The difficulty of this site was that it asked one small surface for several kinds of chemistry at once. The target offered a greasy groove between helices, acidic and basic side chains close around it, and a stretch of strand whose backbone could take part in hydrogen bonds. A binder had to bury oily side chains in the groove, answer the charges at its rim and satisfy the polar strand, all from a few loops.

The target was a LysR family transcriptional regulator from Vibrio, and the sequence used may be only one domain of it. The binder was a nanobody, which meets its target mainly through three loops, CDR1, CDR2 and CDR3. Everything below, structures and outcomes alike, came from a structure prediction model, and no experiment has checked it.

Target sequence: MRKLVPLKSIYAFVAVAESGSMTEAAQILSVSHSAVSQAIKSLESQVYKPLFDRIGRQVQLNADGKKYYRKVAPALEQIVDAKEAL

Starting nanobody, the first template: DVQLVESGGGSVQAGGSLRLSCAASGRNIETYTMAWFRQAPGKEREFVVAINWVSGTTSYADSVKGRFTISVDNAKDTVYLQMNSLKPEDTAVYYCAALNGILGPSGGVSYWGLGTQVTVSS

The two are predicted to dock like this:
Amino acid sequence: MRKLVPLKSIYAFVAVAESGSMTEAAQILSVSHSAVSQAIKSLESQVYKPLFDRIGRQVQLNADGKKYYRKVAPALEQIVDAKEAL
Amino acid sequence: DVQLVESGGGSVQAGGSLRLSCAASGRNIETYTMAWFRQAPGKEREFVVAINWVSGTTSYADSVKGRFTISVDNAKDTVYLQMNSLKPEDTAVYYCAALNGILGPSGGVSYWGLGTQVTVSS
Repeated sequence: MRKLVPLKSIYAFVAVAESGSMTEAAQILSVSHSAVSQAIKSLESQVYKPLFDRIGRQVQLNADGKKYYRKVAPALEQIVDAKEAL
Repeated sequence: DVQLVESGGGSVQAGGSLRLSCAASGRNIETYTMAWFRQAPGKEREFVVAINWVSGTTSYADSVKGRFTISVDNAKDTVYLQMNSLKPEDTAVYYCAALNGILGPSGGVSYWGLGTQVTVSS
């Protein structure tokens, strides 16, 4: 039986990756900064790897984060686009 | 944040070819859809082509389909635009752009390059 990663954790991951900022990701998703931070922490614990490096105030994908992004970003784009295909 | 530097512009006769480069630097550059826009004198900037860095999915304006090819080189963080069968109406300043992400406002540009001139003589 596969253990599912919550979709909101995937949204949080992609939002942080694209903006480079927990604060901007929170604005994009209309949630609190702490909600984004907890979603990222939860995701990293589920995959047993950190996915980001923090460099100053910037948040960057590390090698594992890039690998994960390459898999989840196309899938999320299809989900986001699915409504417009109707 | 992200810097985009175009190169490879120049002058060529109609029917000729040019290859533009866009060197990208900054954080998380692979999260962007990269695009080329162009602006002819007295006209508004128009879309030419885009490529999603990760998926490789491309989109071309009808006026350039079959003549232009976009690609990425992950090792050099560089986007290329191969322009073949050039016409005088392709004369413009060509701009590299990084578009808003999947979760951002659609149709927007997050970063622009400074542009490179392409001139096609008849």

Residues were numbered sequentially along each chain as shown, not by an antibody numbering scheme. In the starting model, CDR3 placed Leu103 against target Tyr11, Val14 and Ala15, with Ile102 beside it near Ala73 and Glu77. CDR1 lay along the strand and the end of a helix through Arg27, Asn28 and Thr31, while CDR2 touched Tyr69, Arg70 and Pro74 through Val54. Each mutant below was compared with the template of the moment.

The first mutant carried Y32V in CDR1 and L103Q in CDR3. It came out behind in the prediction, and the template stayed as it was. Tyr32 had made only a marginal contact with target Glu18, whereas Leu103 sat in the greasy groove and its backbone hydrogen-bonded to Glu18. The model could not place the mutant reliably, so its new contacts are unknown. A likely reason is that glutamine's polar side chain suited the oily groove poorly.

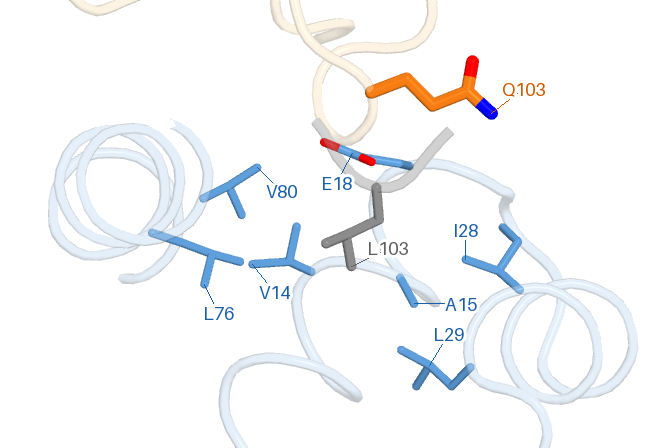
Close-up of L103Q laid onto the earlier design's pose, with the old side chain in gray, the new one in orange and target residues including Val14, Ala15, Ile28, Leu29 and Leu76 in blue. Here and below, any dashes link polar atoms that lie close in one sampled model; the text counts only contacts that most of the models share.

The next mutant combined R27H and T31F, both in CDR1. It underperformed in silico, and the template was kept. The Arg27 side chain had hydrogen-bonded to the backbone of target Glu18 and Ser19 and to Gln58, and Thr31 had rested against Ala17, Glu18 and Tyr69. No dependable pose came back. Phenylalanine is much bulkier than threonine and may not have fitted there; the contacts did not show what histidine did.

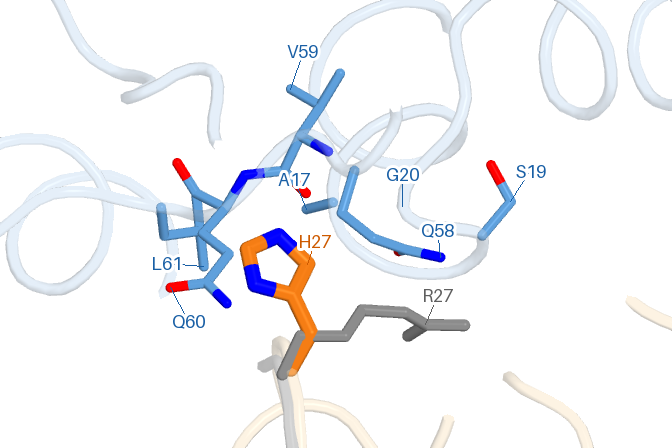
Close-up of R27H laid onto the earlier design's pose, near target Ser19, Gly20, Gln58 and Gln60.

G101Y and L103F, neighbors in CDR3, were then introduced together. Computed binding went up, and this mutant became the new template. Gly101 had only grazed target Glu18; Tyr101 lay against Ala73 and Glu77 and hydrogen-bonded to Glu77. Phe103 kept the contacts of Leu103, including the backbone bond to Glu18, and added Ile28, Leu29 and Leu76. Ile102 also gained contacts with Val14, Glu18 and Leu76, while Arg27 lost its bond to Gln58. The larger aromatic side chains probably covered more of the groove, though the pair was not separated.

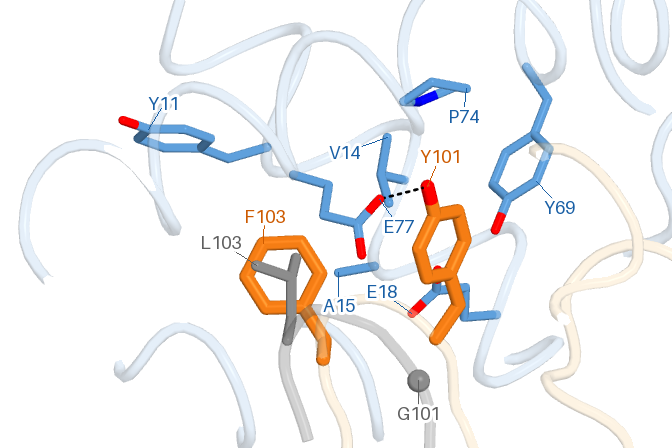
Close-up of L103F and G101Y, with target Tyr11, Val14, Ala15, Glu18 and Glu77 among the residues drawn.

On this template, R27K in CDR1 was paired with I102R in CDR3. The predicted effect was strongly negative, so the template did not change. Ile102 had been nestled among target Val14, Glu18, Ala73, Leu76 and Glu77, with a backbone hydrogen bond to Glu18. The mutant's pose was too uncertain to read. R27K preserved the positive charge, while I102R put a charge into a largely greasy spot, which may have been the costlier change.

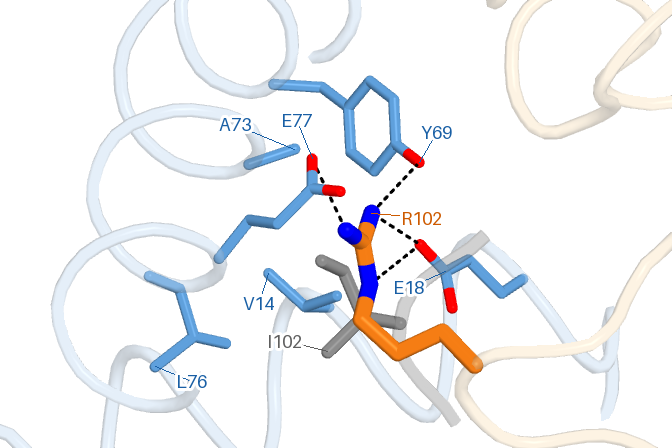
Close-up of I102R, with target Val14, Glu18, Ala73, Leu76 and Glu77 drawn.

Another mutant brought E30Y in CDR1 together with I102Q in CDR3. It fell far behind in the prediction, and the template was retained. Glu30 had touched only target Lys66, an oppositely charged partner, while Ile102 had the broad set of contacts just described. Again the model gave no trustworthy placement. Glutamine is polar where isoleucine is oily, a plausible source of loss, but the effect of tyrosine at 30 could not be told apart.

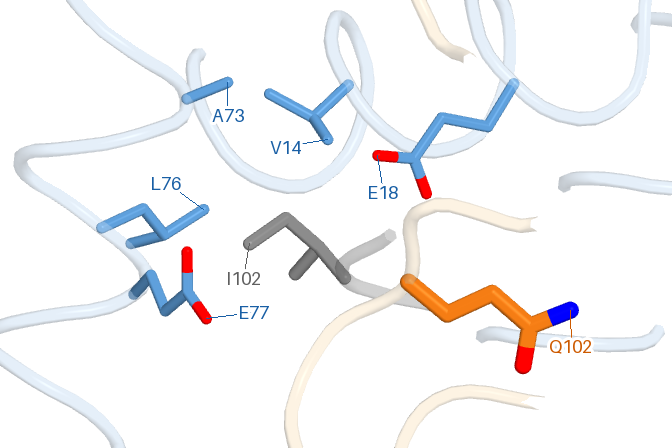
Close-up of I102Q, with target Val14, Glu18, Ala73, Leu76 and Glu77 drawn.

Two adjacent CDR3 positions changed in the mutant with Y101F and I102N. Computed binding went down by a large margin, leaving the template in place. Tyr101 had been hydrogen-bonded to target Glu77 and in contact with Ala73. Phenylalanine has no hydroxyl with which to keep that bond, and asparagine is smaller and more polar than isoleucine. Either loss could have mattered; without a confident pose, neither could be singled out.

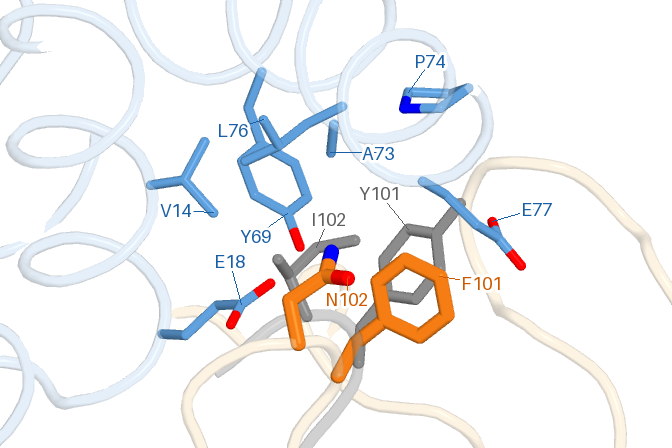
Close-up of Y101F and I102N, with target Val14, Glu18, Ala73, Leu76 and Glu77 among the residues drawn.

In CDR1, N28F was combined with T31I. The prediction put this mutant level with the template, which was not replaced. The Asn28 side chain had hydrogen-bonded to the backbone of target Ala17 and Leu61. Phe28 gave up those bonds and instead lay against Leu61, Lys66, Tyr69 and Arg70. Ile31 kept Glu18 and Tyr69 but lost Ala17, and Glu30 lost Lys66. Extra nonpolar contact may have roughly paid for the missing hydrogen bonds.

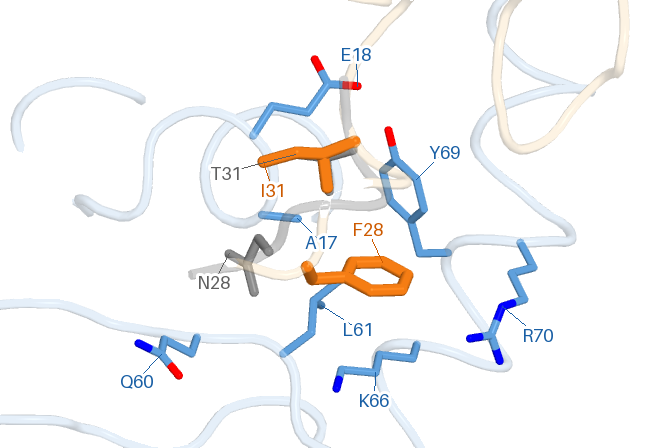
Close-up of N28F and T31I, with target Ala17, Glu18, Leu61, Lys66, Tyr69 and Arg70 among the residues drawn.

R27D and E30D, also in CDR1, came next as a pair. This mutant was expected to hurt binding, and the template carried on. Arg27 had been hydrogen-bonded to the backbone of target Ser19 and in contact with Gly20 and Gln58; Asp27 reached only Gln60. Asp30 exchanged the contact with Lys66 for a salt bridge to Arg70. That new charge pair evidently did not make up for the rest, perhaps because the shorter Asp27 held less of the strand.

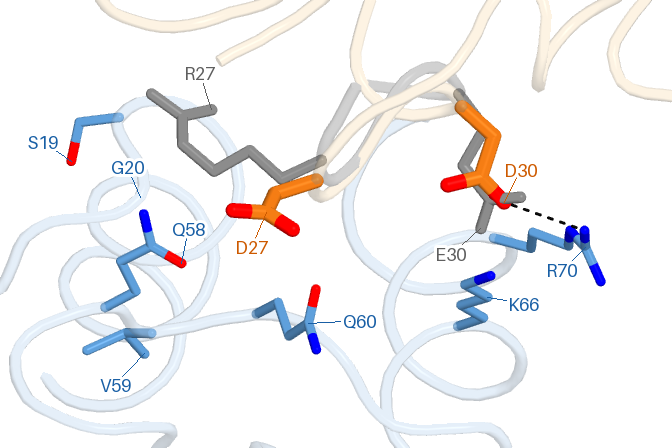
Close-up of R27D and E30D, with target Ser19, Gly20, Gln58, Gln60, Lys66 and Arg70 among the residues drawn.

One mutant paired R27T in CDR1 with N52K in CDR2. It outperformed the template in silico by a wide margin and took its place. Thr27 dropped the bond to the backbone of target Ser19 but hydrogen-bonded to Gln58 and touched Gln60. Asn52 had no steady contact, whereas Lys52 formed a salt bridge with Glu77. Asn28 also gained contact with Ala17, and the backbone of Thr31 bonded to Tyr69. The opposite charges of Lys52 and Glu77 offer a sensible reason, but R27T may have contributed as well.

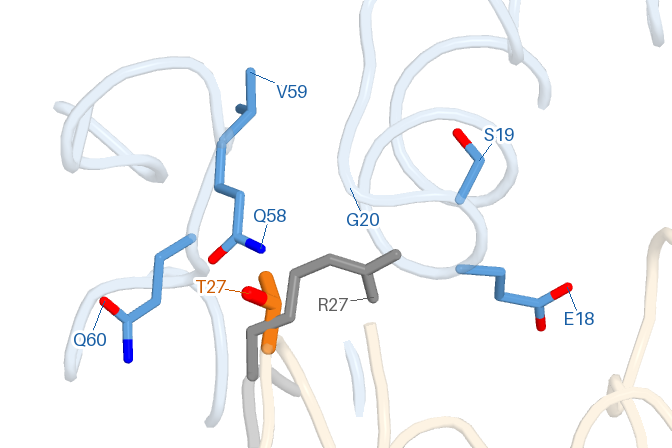
Close-up of R27T, with target Glu18, Ser19, Gly20, Gln58 and Gln60 among the residues drawn.

V54I in CDR2 and N100D in CDR3 were tried together. The mutant came out far behind in the prediction and was dropped. Val54 had touched target Tyr69, Arg70 and Pro74; Ile54 lost Pro74. Asn100 had only brushed Glu18, and Asp100 held no steady contact. An added negative charge near Glu18 may have been unwelcome, though these small contact changes do not fully explain so large a drop.

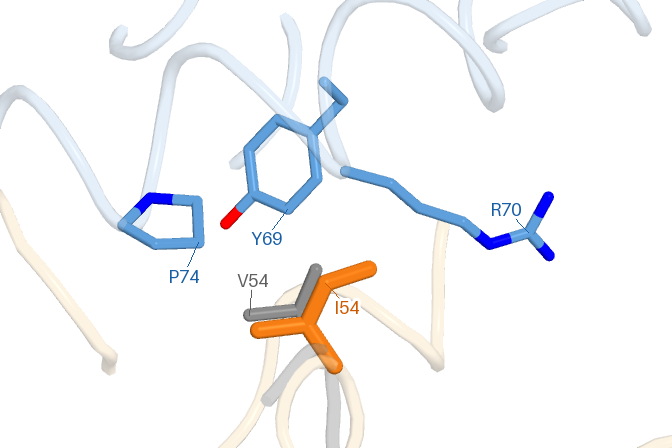
Close-up of V54I, with target Tyr69, Arg70 and Pro74 drawn.

The following mutant held E30Q in CDR1 and V54A in CDR2. The predicted effect was positive, and it became the template. Gln30 left target Lys66 and made only slight contact with Tyr69 and Arg70. Ala54 kept Tyr69 and Pro74 but released Arg70, while neighboring Ser55 gained Pro74. The smaller alanine may have let Ser55 come closer; otherwise the contacts explain little of the gain, and the two mutations were not tested apart.

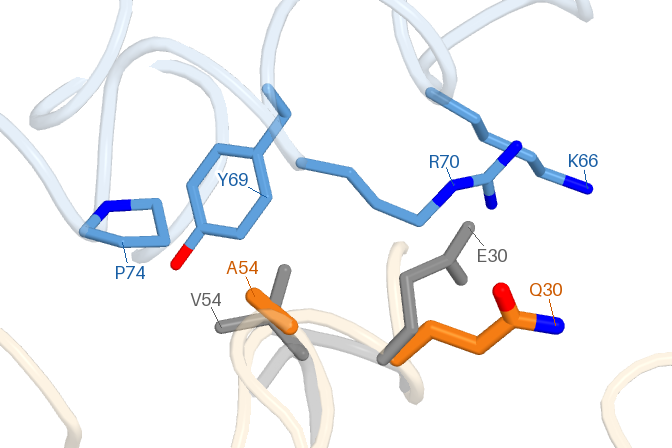
Close-up of V54A and E30Q, with target Lys66, Tyr69, Arg70 and Pro74 drawn.

T33V in CDR1 was joined with S55T in CDR2. Computed binding was essentially unchanged, and the template stood. Residue 33 had no steady target contact before or after, and Thr55 still touched target Pro74 as Ser55 had. Gln30 picked up a hydrogen bond to Arg70, while Lys52 lost some of its contact with Glu77. Both substitutions were modest in size, which fits a flat result.

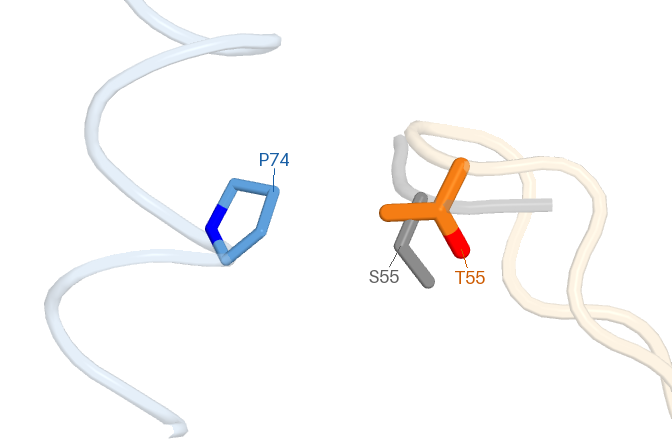
Close-up of S55T, with target Pro74 drawn.

K52R in CDR2 was then combined with Y101G in CDR3. This mutant underperformed badly in silico, so the template was untouched. Arg52 preserved both the contact and the salt bridge with target Glu77, as its matching positive charge would allow. Gly101, lacking a side chain, gave up Ala73 and the hydrogen bond to Glu77, and Ile102 lost Val14 and Glu18. The visible losses thus pointed toward Y101G, without proving that K52R was harmless.

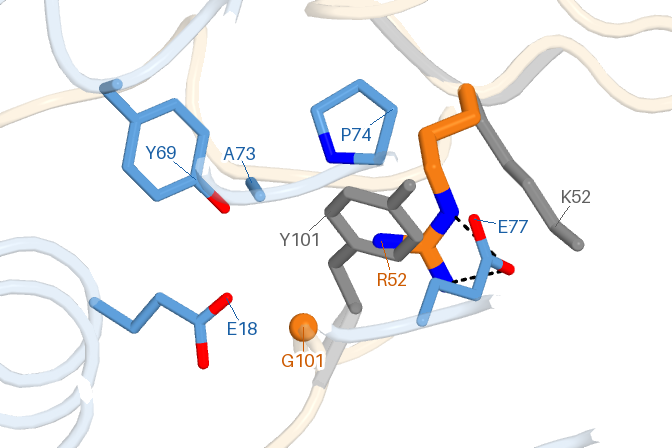
Close-up of Y101G and K52R, with target Glu18, Ala73 and Glu77 among the residues drawn.

N28L in CDR1 was introduced alongside I102N in CDR3. It was expected to hurt binding severely, and the template remained. The Asn28 side chain had by then hydrogen-bonded to the backbone of target Ala17, Val59 and Leu61, which leucine cannot do. Asn102 again placed a polar group where Ile102 had met Val14, Ala73 and Leu76. The model settled on no reliable pose, so the share of each mutation stayed unknown.

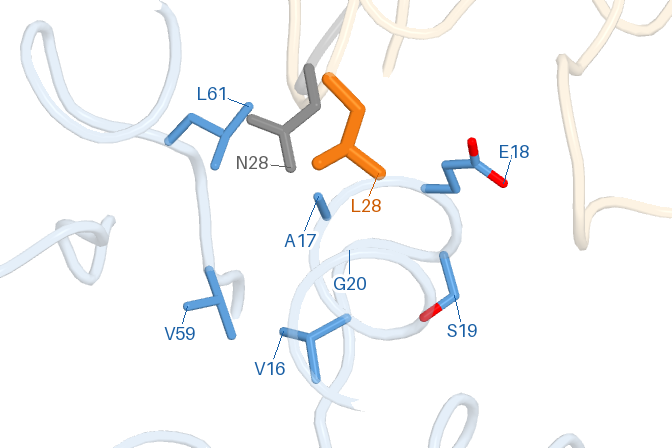
Close-up of N28L, with target Ala17, Val59 and Leu61 among the residues drawn.

The same CDR1 position changed again in a mutant with N28H and, in CDR3, F103M. Computed binding went down steeply, and the template was kept. His28 retained bonds to the backbone of target Ala17 and Val59 but lost Leu61. Met103 kept its backbone bond to Glu18 and regained Tyr11, yet lost Leu29 and Leu76. Thr27 also let go of Gln58, and Thr31 of Ala17, while Gln30 gained a bond to Arg70. Losing the aromatic ring may have weakened the filling of the groove, but N28H could have shared the blame.

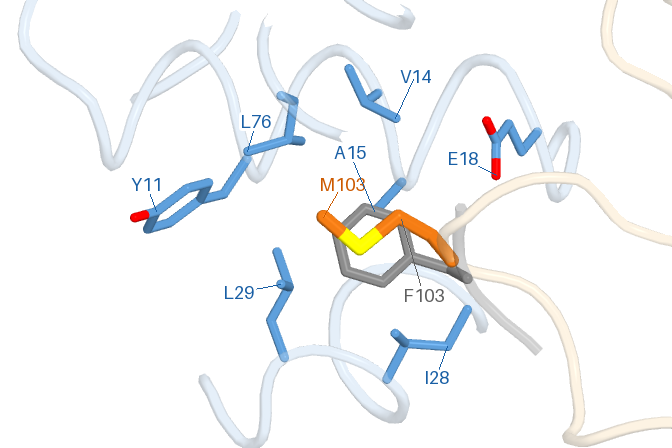
Close-up of F103M, with target Tyr11, Val14, Ala15, Ile28, Leu29 and Leu76 among the residues drawn.

T31R in CDR1 and I102T in CDR3 formed another pair. The mutant landed far behind in the prediction, and the template held. Thr31 had touched target Ala17, Glu18 and Tyr69 and bonded to Tyr69 through its backbone; Ile102 had its usual greasy contacts. No firm pose emerged. Arginine is much larger than threonine, and threonine is smaller and more polar than isoleucine, so both changes were plausible causes.

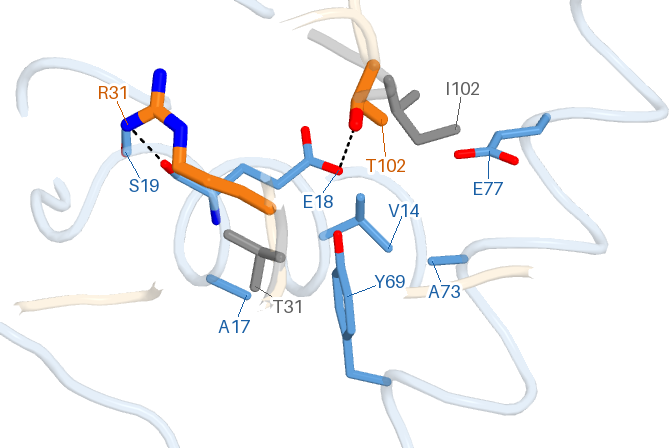
Close-up of I102T and T31R, with target Val14, Ala17, Glu18, Tyr69, Ala73 and Glu77 among the residues drawn.

The overall best was therefore the template set by E30Q and V54A, which also carried G101Y, L103F, R27T and N52K. It was predicted to bind far better than the starting nanobody, with a confidently modelled interface.

Best design: DVQLVESGGGSVQAGGSLRLSCAASGTNIQTYTMAWFRQAPGKEREFVVAIKWASGTTSYADSVKGRFTISVDNAKDTVYLQMNSLKPEDTAVYYCAALNYIFGPSGGVSYWGLGTQVTVSS

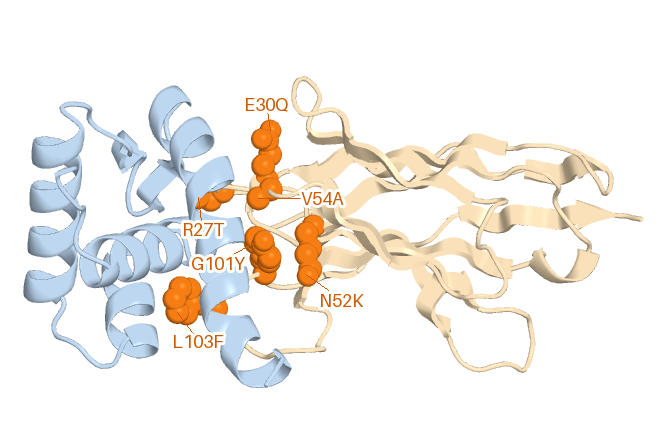
The whole final complex, with the target in pale blue, the binder in pale orange and the side chains that differ from the start as orange spheres.

What the predictions favored at this site began with CDR3. Position 103 called for a large, oily side chain, ideally aromatic: phenylalanine lay against target Val14, Ala15, Ile28, Leu29 and Leu76, while the mutants with glutamine or methionine there fell behind. Position 102 seemed to need isoleucine. Arginine, glutamine, asparagine and threonine all appeared in mutants that fell far behind, though always beside a second mutation. At 101, tyrosine suited Ala73 and Glu77, and the pairs containing phenylalanine or glycine did poorly.

In CDR2, a positive charge at 52 was favored opposite Glu77. Lysine arrived with a large gain, and arginine kept the salt bridge even in a mutant that failed overall. A small residue at 54 looked better than a bulkier one, and serine or threonine at 55 served equally well beside Pro74.

CDR1 wanted mostly modest, polar side chains. Asparagine at 28 hydrogen-bonded to the backbone of Ala17, Val59 and Leu61; phenylalanine was tolerated alongside T31I, but leucine and histidine sat in failing pairs. Threonine at 31 was the safe choice: isoleucine was neutral in its pair, while phenylalanine and arginine came with losses. Threonine at 27 was in the best design, whereas histidine, lysine and aspartate were in weaker ones. At 30, glutamine accompanied a gain, and aspartate's salt bridge with Arg70 did not rescue its mutant.

The main things to avoid, then, were polar or charged groups at 102 and 103, loss of the tyrosine at 101, and bulk at 31. An added acid at 100, near Glu18, was also suspect. Because every mutant changed two positions, these remain leanings of the model, and testing the mutations singly would be the way to firm them up.